Side-chain swaps in a minibinder against a transposase IS200-like protein

Target, a transposase IS200-like domain-containing protein from the Bacteroidota/Chlorobiota group: MHLVREGALAVVSGLSRLIHHTVHPAYTCFPIISQGAIMMSSVGIHLLILSEQTSASFPVQSAEMVHSELRRCCVRRNSVLHASHVLADHMHVLIETEAEDQASEIIADIVATIQKTFRITSRNIVFQDGIHVTLLPPWHLDILSAFVENQDSYHVKYTVSEELERVFLPGLPIPSAAAS

Starting binder, 67 residues: QKIYIPKNFAKENKGEYFPAIIKRAKELIDLLDKYESGEIELSESELQKIINELEELEETYEMIASL

Folding the sequences together gives this model.
């Protein structure tokens, strides 16, 4: 127990120059951000869903309904919807889950929810094959949430193809400390 | 499935990535402080997960800083 604490303090000392000019145990206390569960192994999931070239435009006016339905979907899967944004030719969904081993099932439920919601208002929406999926560390979620909320500004300058290359590819893998 | 960071985006947006990493590290340190004071209980496996994530955060910080 005390050796684990000493290992944490060594890592903190490496980072603490960047957080504070002086390191003090009482000063490094932070607000609690999580209740009821210790979120040690959560993962972010980002989806980029593109329309086919022959598809009708995504119904941007349905974005609030889509977000509401996605929130309900995420609650059923013990997951958190962080952001969603609907554009005419693509959309973003950003979630967090403790159940990485269920990621494919969660993604399928999200896609089905979107398709069902779009069918209410439109007749010719077709998704491209292959949803673009990125798994992310939980701390990345705030960064991507801001990006997803600013999509209209981003696409003044960049196409969705450029977005894929500039933002989502290539990936830099996170080192794992888990035993092999 | 592996967990990734978008490399080119990180290189262009270090000012957003470093504060996010530091914020997460601060949150994990707060949990360890509360455990040590007795305010919360953590299992050995939960403690080890916290330490592992702190190590991953430090390595990630260094990787991004070198971009």

The site centred on a target helix bearing Trp139, His140, Ile143 and Phe147, together with the strand residues Val43, Leu135 and Leu136 and the stretch from Arg166 to Ala177. The binder laid its N-terminal loop along the strand and that stretch, while its two helices flanked the target's Trp139. All complexes described here were modelled, and every binding outcome is a prediction drawn from them, not a measurement. Each mutant was made from, and compared with, the best design so far, called the incumbent.

The first mutant, A20M+L31Y+L47V, had much weaker predicted binding than the starting design. In the binder's first helix, Ala20 had rested against the target's Ile143 and Leu31 had grazed Ile38, while Leu47 in the second helix had lightly met Met1 and Val4. The mutant could not be placed reliably on the target. Larger side chains at 20 and 31 may have crowded the interface, but no single swap could be blamed.

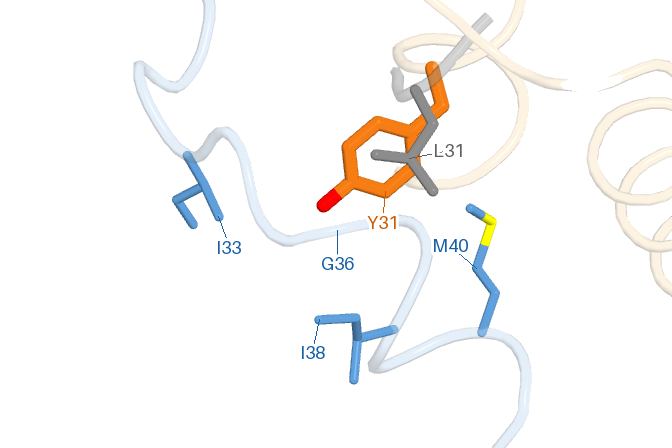
L31Y near the target's Ile33, Gly36, Ile38 and Met40, with the old side chain gray, the new one orange and target residues blue. Each close-up shows one of several predicted models, with close polar atoms joined by dashes; some don't hold up in repeat predictions, and the text doesn't count them.

K7S+K26E+E56Y also weakened predicted binding greatly. The binder's Lys7 had made a backbone hydrogen bond with the target's Pro170, Lys26 had brushed Ile19, and Glu56 had hydrogen-bonded to the backbone of Ala177. The swaps removed a charge, reversed another and replaced an acid with a bulky ring. With no dependable model of the complex, their effects could not be separated.

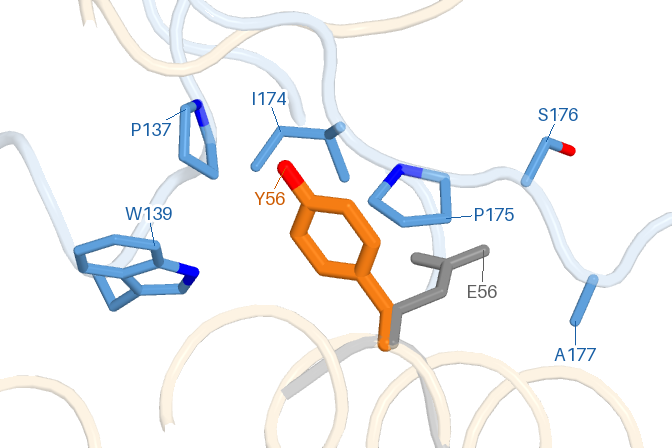
E56Y, laid onto the earlier design's pose, near the target's Trp139, Pro175, Ser176 and Ala177.

With S37K, predicted binding was essentially unchanged. Neither serine nor lysine at this first-helix position kept a lasting contact with the target, which probably explained why the added charge mattered little. The binder's Ala20 lost its contact with the target's Ile143 at no evident cost.

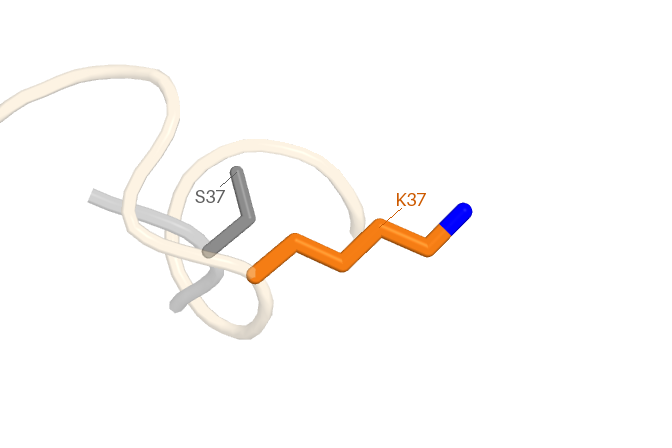
S37K, with no target residue close enough to be drawn.

I3Y+E39D+M63D likewise left predicted binding about level. In the binder's N-terminal loop, Ile3 had lain among the target's Val43, Leu135, Leu136, Pro137 and Ile174. Tyr3 kept all but Ile174, with which it also lost a backbone hydrogen bond. Asp63 gave up methionine's contacts with the target's Leu172 and Pro175, and Asp39 only skimmed Ile32. The binder shifted, and its Tyr4 left the target's Gly171 to Pro173. The contacts did not explain why these losses were tolerated.

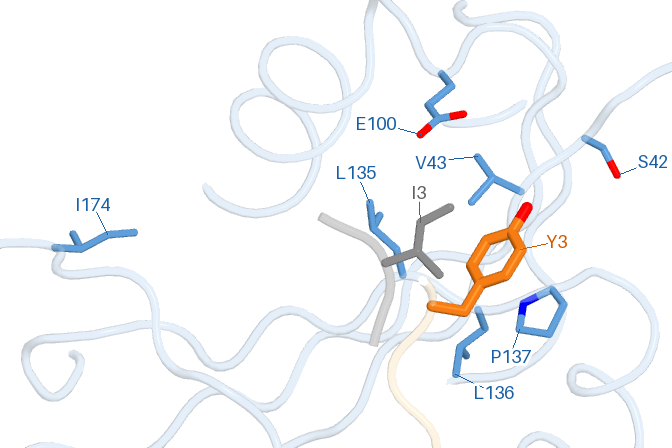
I3Y among the target's Val43, Leu135, Leu136, Pro137 and Ile174.

Predicted binding was stronger for I3F+E16A+K49Q, which became the incumbent. Phe3 retained all of isoleucine's partners and the backbone bond to the target's Ile174, plausibly filling this hydrophobic patch more fully. Ala16 removed a charged side chain from beside the target's nonpolar Ile143, which it now only grazed, and Gln49 traded lysine's contact with Met40 for a faint one with Met39. The binder's Lys2 also reached the target's Glu100, and its Lys7 and Leu67 reached Leu172. The gain belonged to the three swaps jointly.

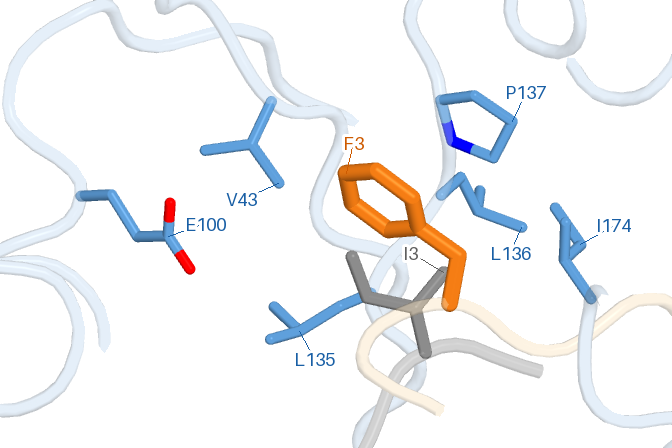
I3F among the target's Val43, Leu135, Leu136, Pro137 and Ile174.

P6N strengthened predicted binding further and was carried forward. Pro6, at the end of the binder's N-terminal loop, had touched the target's Val167. Asn6 kept that contact, added Arg166, and hydrogen-bonded to the backbone of Glu165 and Leu169. Proline has no hydrogen to donate, whereas asparagine's short amide can both donate and accept, so satisfying the target's exposed backbone was the likely benefit. It apparently outweighed the loss of the backbone bond between the binder's Lys7 and the target's Pro170.

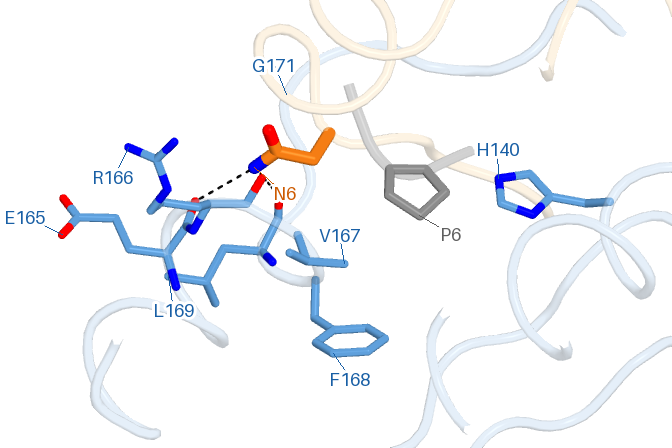
P6N beside the target's Glu165, Arg166, Val167 and Leu169.

Y4W made no appreciable difference to predicted binding. Like tyrosine, tryptophan at this loop position lay against the target's Pro170, Leu172 and Pro173. Aromatic faces sit well on proline rings, and the smaller ring system seemed already to cover the useful surface.

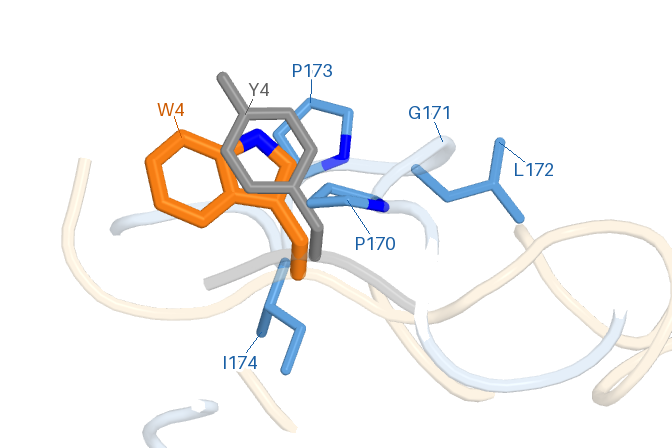
Y4W against the target's Pro170, Leu172 and Pro173.

R24N was also neutral for predicted binding. Arg24, in the binder's first helix, had touched the target's Met39 and Trp139, and in a shifted pose the shorter Asn24 reached only Trp139. Neither arginine's charge nor its reach to Met39 appeared necessary.

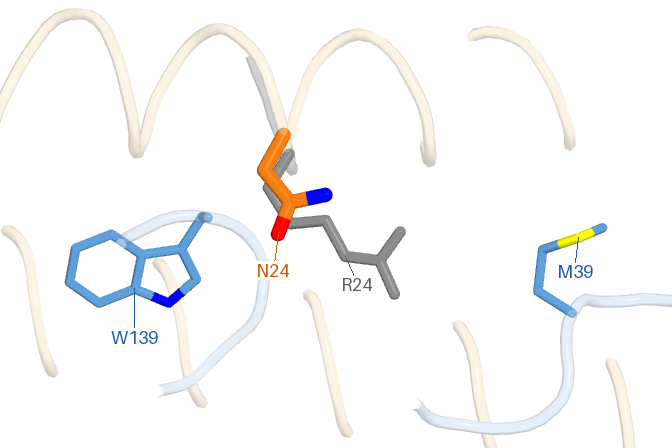
R24N near the target's Met39 and Trp139.

F9L made predicted binding much weaker. Phe9, early in the binder's first helix, had bridged the target's Ile143, Phe147 and Val167, whereas Leu9 met only Phe147. The nearby binder residue Asn6 also lost its bond to the Glu165 backbone and its contact with Arg166. Leucine is hydrophobic too, so the failing was probably one of size and shape: it could not span the patch as a flat ring did.

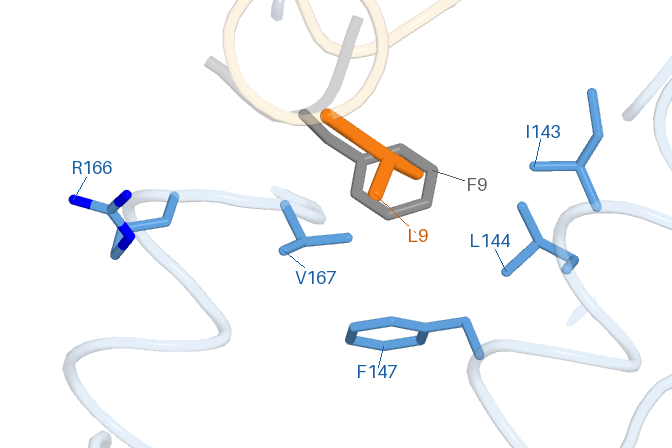
F9L beside the target's Ile143, Phe147, Arg166 and Val167.

For M63Q, predicted binding held steady. Glutamine, similar in length to methionine, preserved the contact from the binder's second helix to the target's Leu172. The binder's Tyr4 and Leu67 lost touch with that leucine while Ile5 gained it. Position 63 seemed not to require a nonpolar side chain.

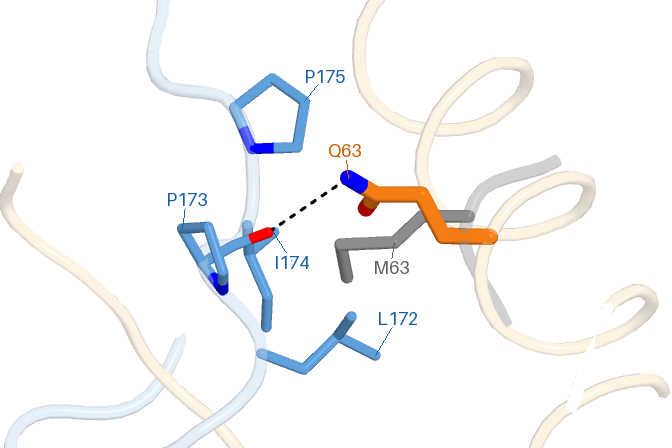
M63Q near the target's Leu172, Pro173, Ile174 and Pro175.

F3W+Y17F+I29Y gave weaker predicted binding. Trp3, like Tyr3 before it, lost both the contact and the backbone bond with the target's Ile174. Phe17 still lay against Trp139, His140 and Ile143, but without a hydroxyl it could not hydrogen-bond to His140. The binder shifted, and its residue 29 moved from the target's His21 to Leu15. Either lost bond might have contributed, although the earlier Tyr3 mutant had tolerated losing the one to Ile174.

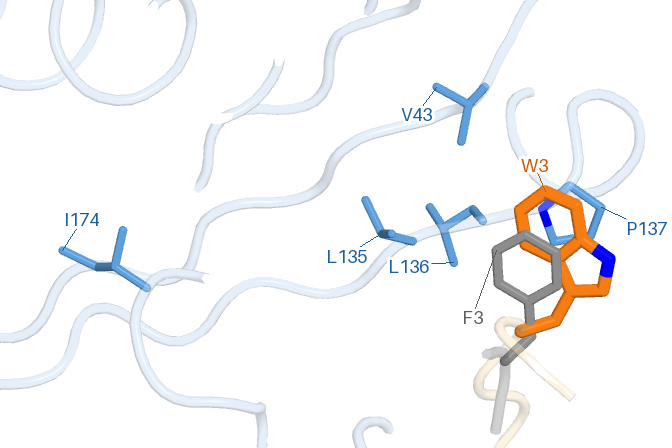
F3W among the target's Val43, Leu135, Leu136, Pro137 and Ile174.

R24Y produced stronger predicted binding and replaced the incumbent. Tyr24 kept arginine's contact with the target's Trp139 and exchanged Met39 for Pro138. As the binder shifted, its Ile5 gained the target's Leu172 and its Gln49 gained Met40. Because asparagine here had changed nothing, removing the charge was an unlikely explanation. More probably, the aromatic ring suited the adjoining proline and tryptophan rings.

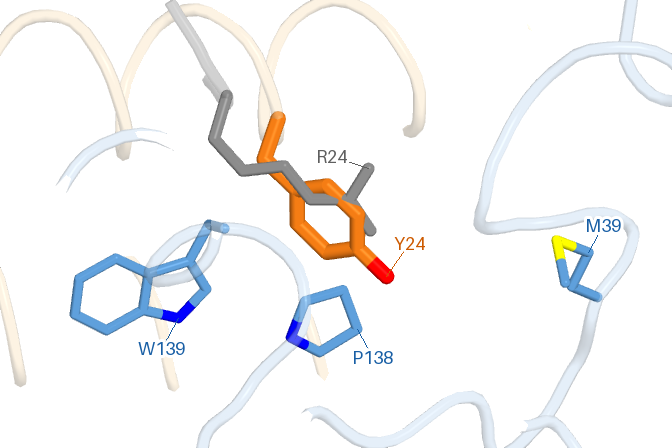
R24Y near the target's Met39, Pro138 and Trp139.

F9Y+L31H+E55L bound about as well as the new incumbent in the predictions. Tyr9 held the target's Phe147 and Val167 but lost Ile143. His31 met Met39, where leucine had only brushed Ala37, and Leu55, replacing a glutamate with no lasting partner, grazed Ile19. In the altered pose, the binder's Glu58 hydrogen-bonded to the target's Ser16. Keeping a six-membered ring at position 9 seemed acceptable, though the other changes could have masked a cost.

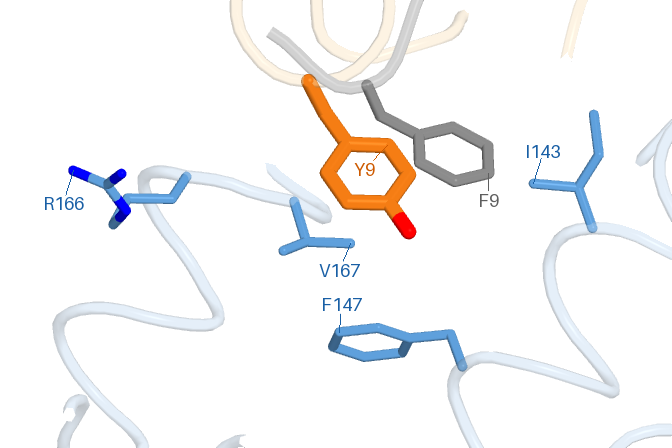
F9Y beside the target's Ile143, Phe147, Arg166 and Val167.

Q49K, which restored the starting residue, had no clear effect on predicted binding. Gln49 in the binder's second helix had rested on the target's Met40, while lysine only skimmed Met40 and Ser41. This suggested that the earlier joint gain owed more to I3F or E16A, although the surrounding design had since changed.

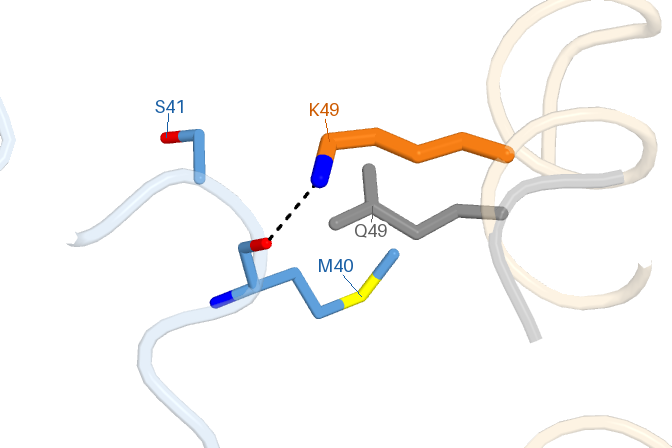
Q49K near the target's Met40 and Ser41.

Predicted binding was similarly unmoved by E56S. The binder's Glu56 had touched the target's Ser176 and Ala177 and hydrogen-bonded to the latter's backbone. Ser56 stayed against Ala177 and bonded to the backbone of Pro175 instead, while a shift brought the second helix against the target's Val11 and Leu15. One backbone hydrogen bond may simply have stood in for another.

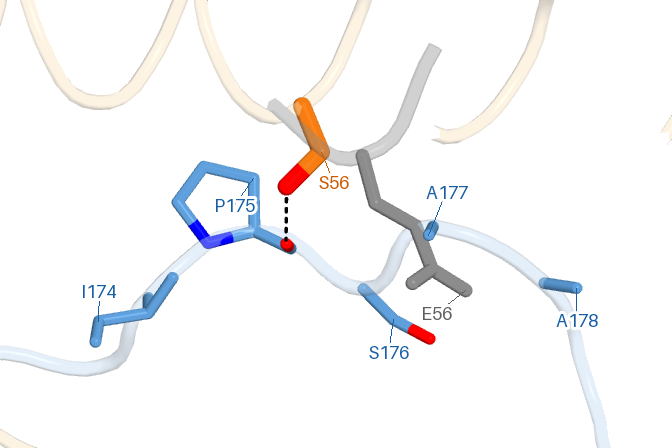
E56S beside the target's Pro175, Ser176 and Ala177.

Y4E+F9W+A16M weakened predicted binding. Glu4 kept only the target's Pro170, losing the Leu172 and Pro173 contacts that both aromatic residues had made. Trp9 retained all three of phenylalanine's partners, and Met16 met Ile143 more fully than alanine had. The binder moved, however: its Phe3 left the target's Val43 and Leu135, and its Lys2 lost a salt bridge to Glu100. Displacement of the N-terminal loop was a plausible cause, whether from the acid at 4 or the extra bulk at 9 and 16.

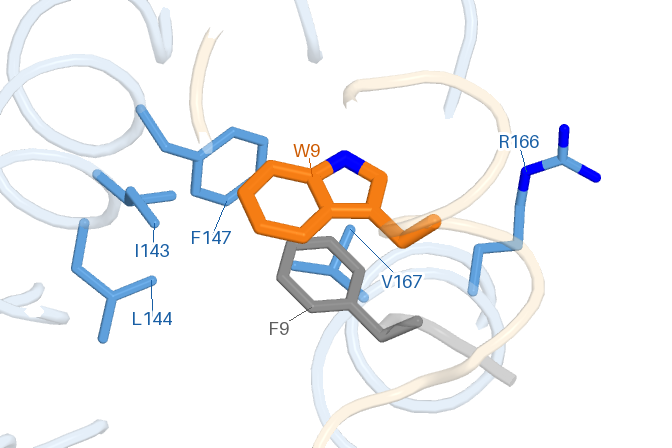
F9W beside the target's Ile143, Phe147, Arg166 and Val167.

With F9I, predicted binding was far weaker. The binder's Phe9 had spanned the target's Ile143, Phe147 and Val167, but the mutant yielded no trustworthy complex in which to inspect contacts. Taken with F9L, the result implied that a branched aliphatic side chain could not replace the ring.

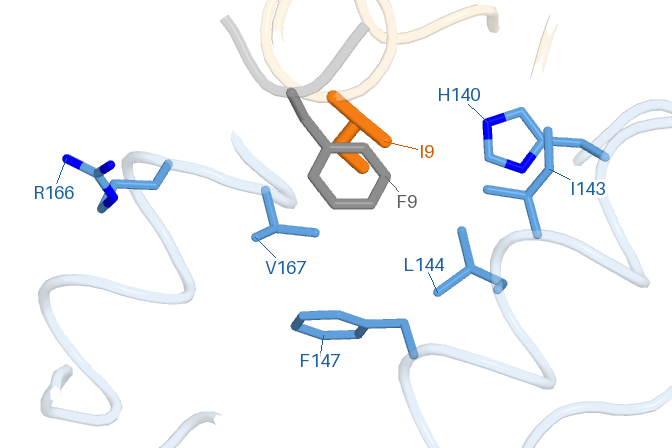
F9I, laid onto the earlier design's pose, near the target's Ile143, Phe147, Arg166 and Val167.

The best design overall carried I3F+P6N+E16A+R24Y+K49Q. Its predicted binding was much stronger than that of the starting design, and its interface was modelled with confidence.

Final binder: QKFYINKNFAKENKGAYFPAIIKYAKELIDLLDKYESGEIELSESELQQIINELEELEETYEMIASL

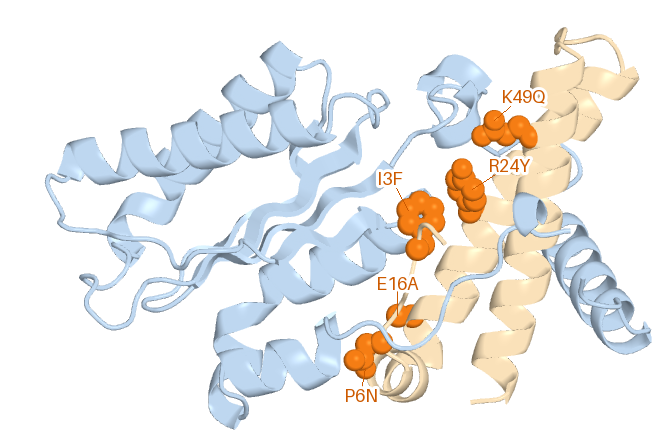
The final complex, with the target pale blue, the binder pale orange and the side chains that differ from the start as orange spheres.

Against this target, the predictions favored aromatic rings on nonpolar patches, supported by well-placed hydrogen bonds. The clearest preferences, each isolated by single swaps, were for phenylalanine at binder position 9 across the target's Ile143, Phe147 and Val167, asparagine at 6 bonding to the backbone of Glu165 and Leu169, and tyrosine at 24 against Pro138 and Trp139. Tyrosine and tryptophan served equally at 4, over the target's Pro170, Leu172 and Pro173. On evidence from combined swaps only, the predictions also favored phenylalanine at 3 between the target's strand and Ile174, alanine at 16 beside Ile143, and tyrosine at 17 bonding to His140. Binder positions 37, 49, 56 and 63 accepted the polar residues tried singly. The swaps most clearly to avoid were leucine and isoleucine at 9, while tryptophan at 3, glutamate at 4, methionine at 20 and tyrosine at 56 were among those suspect only through the combinations in which they appeared.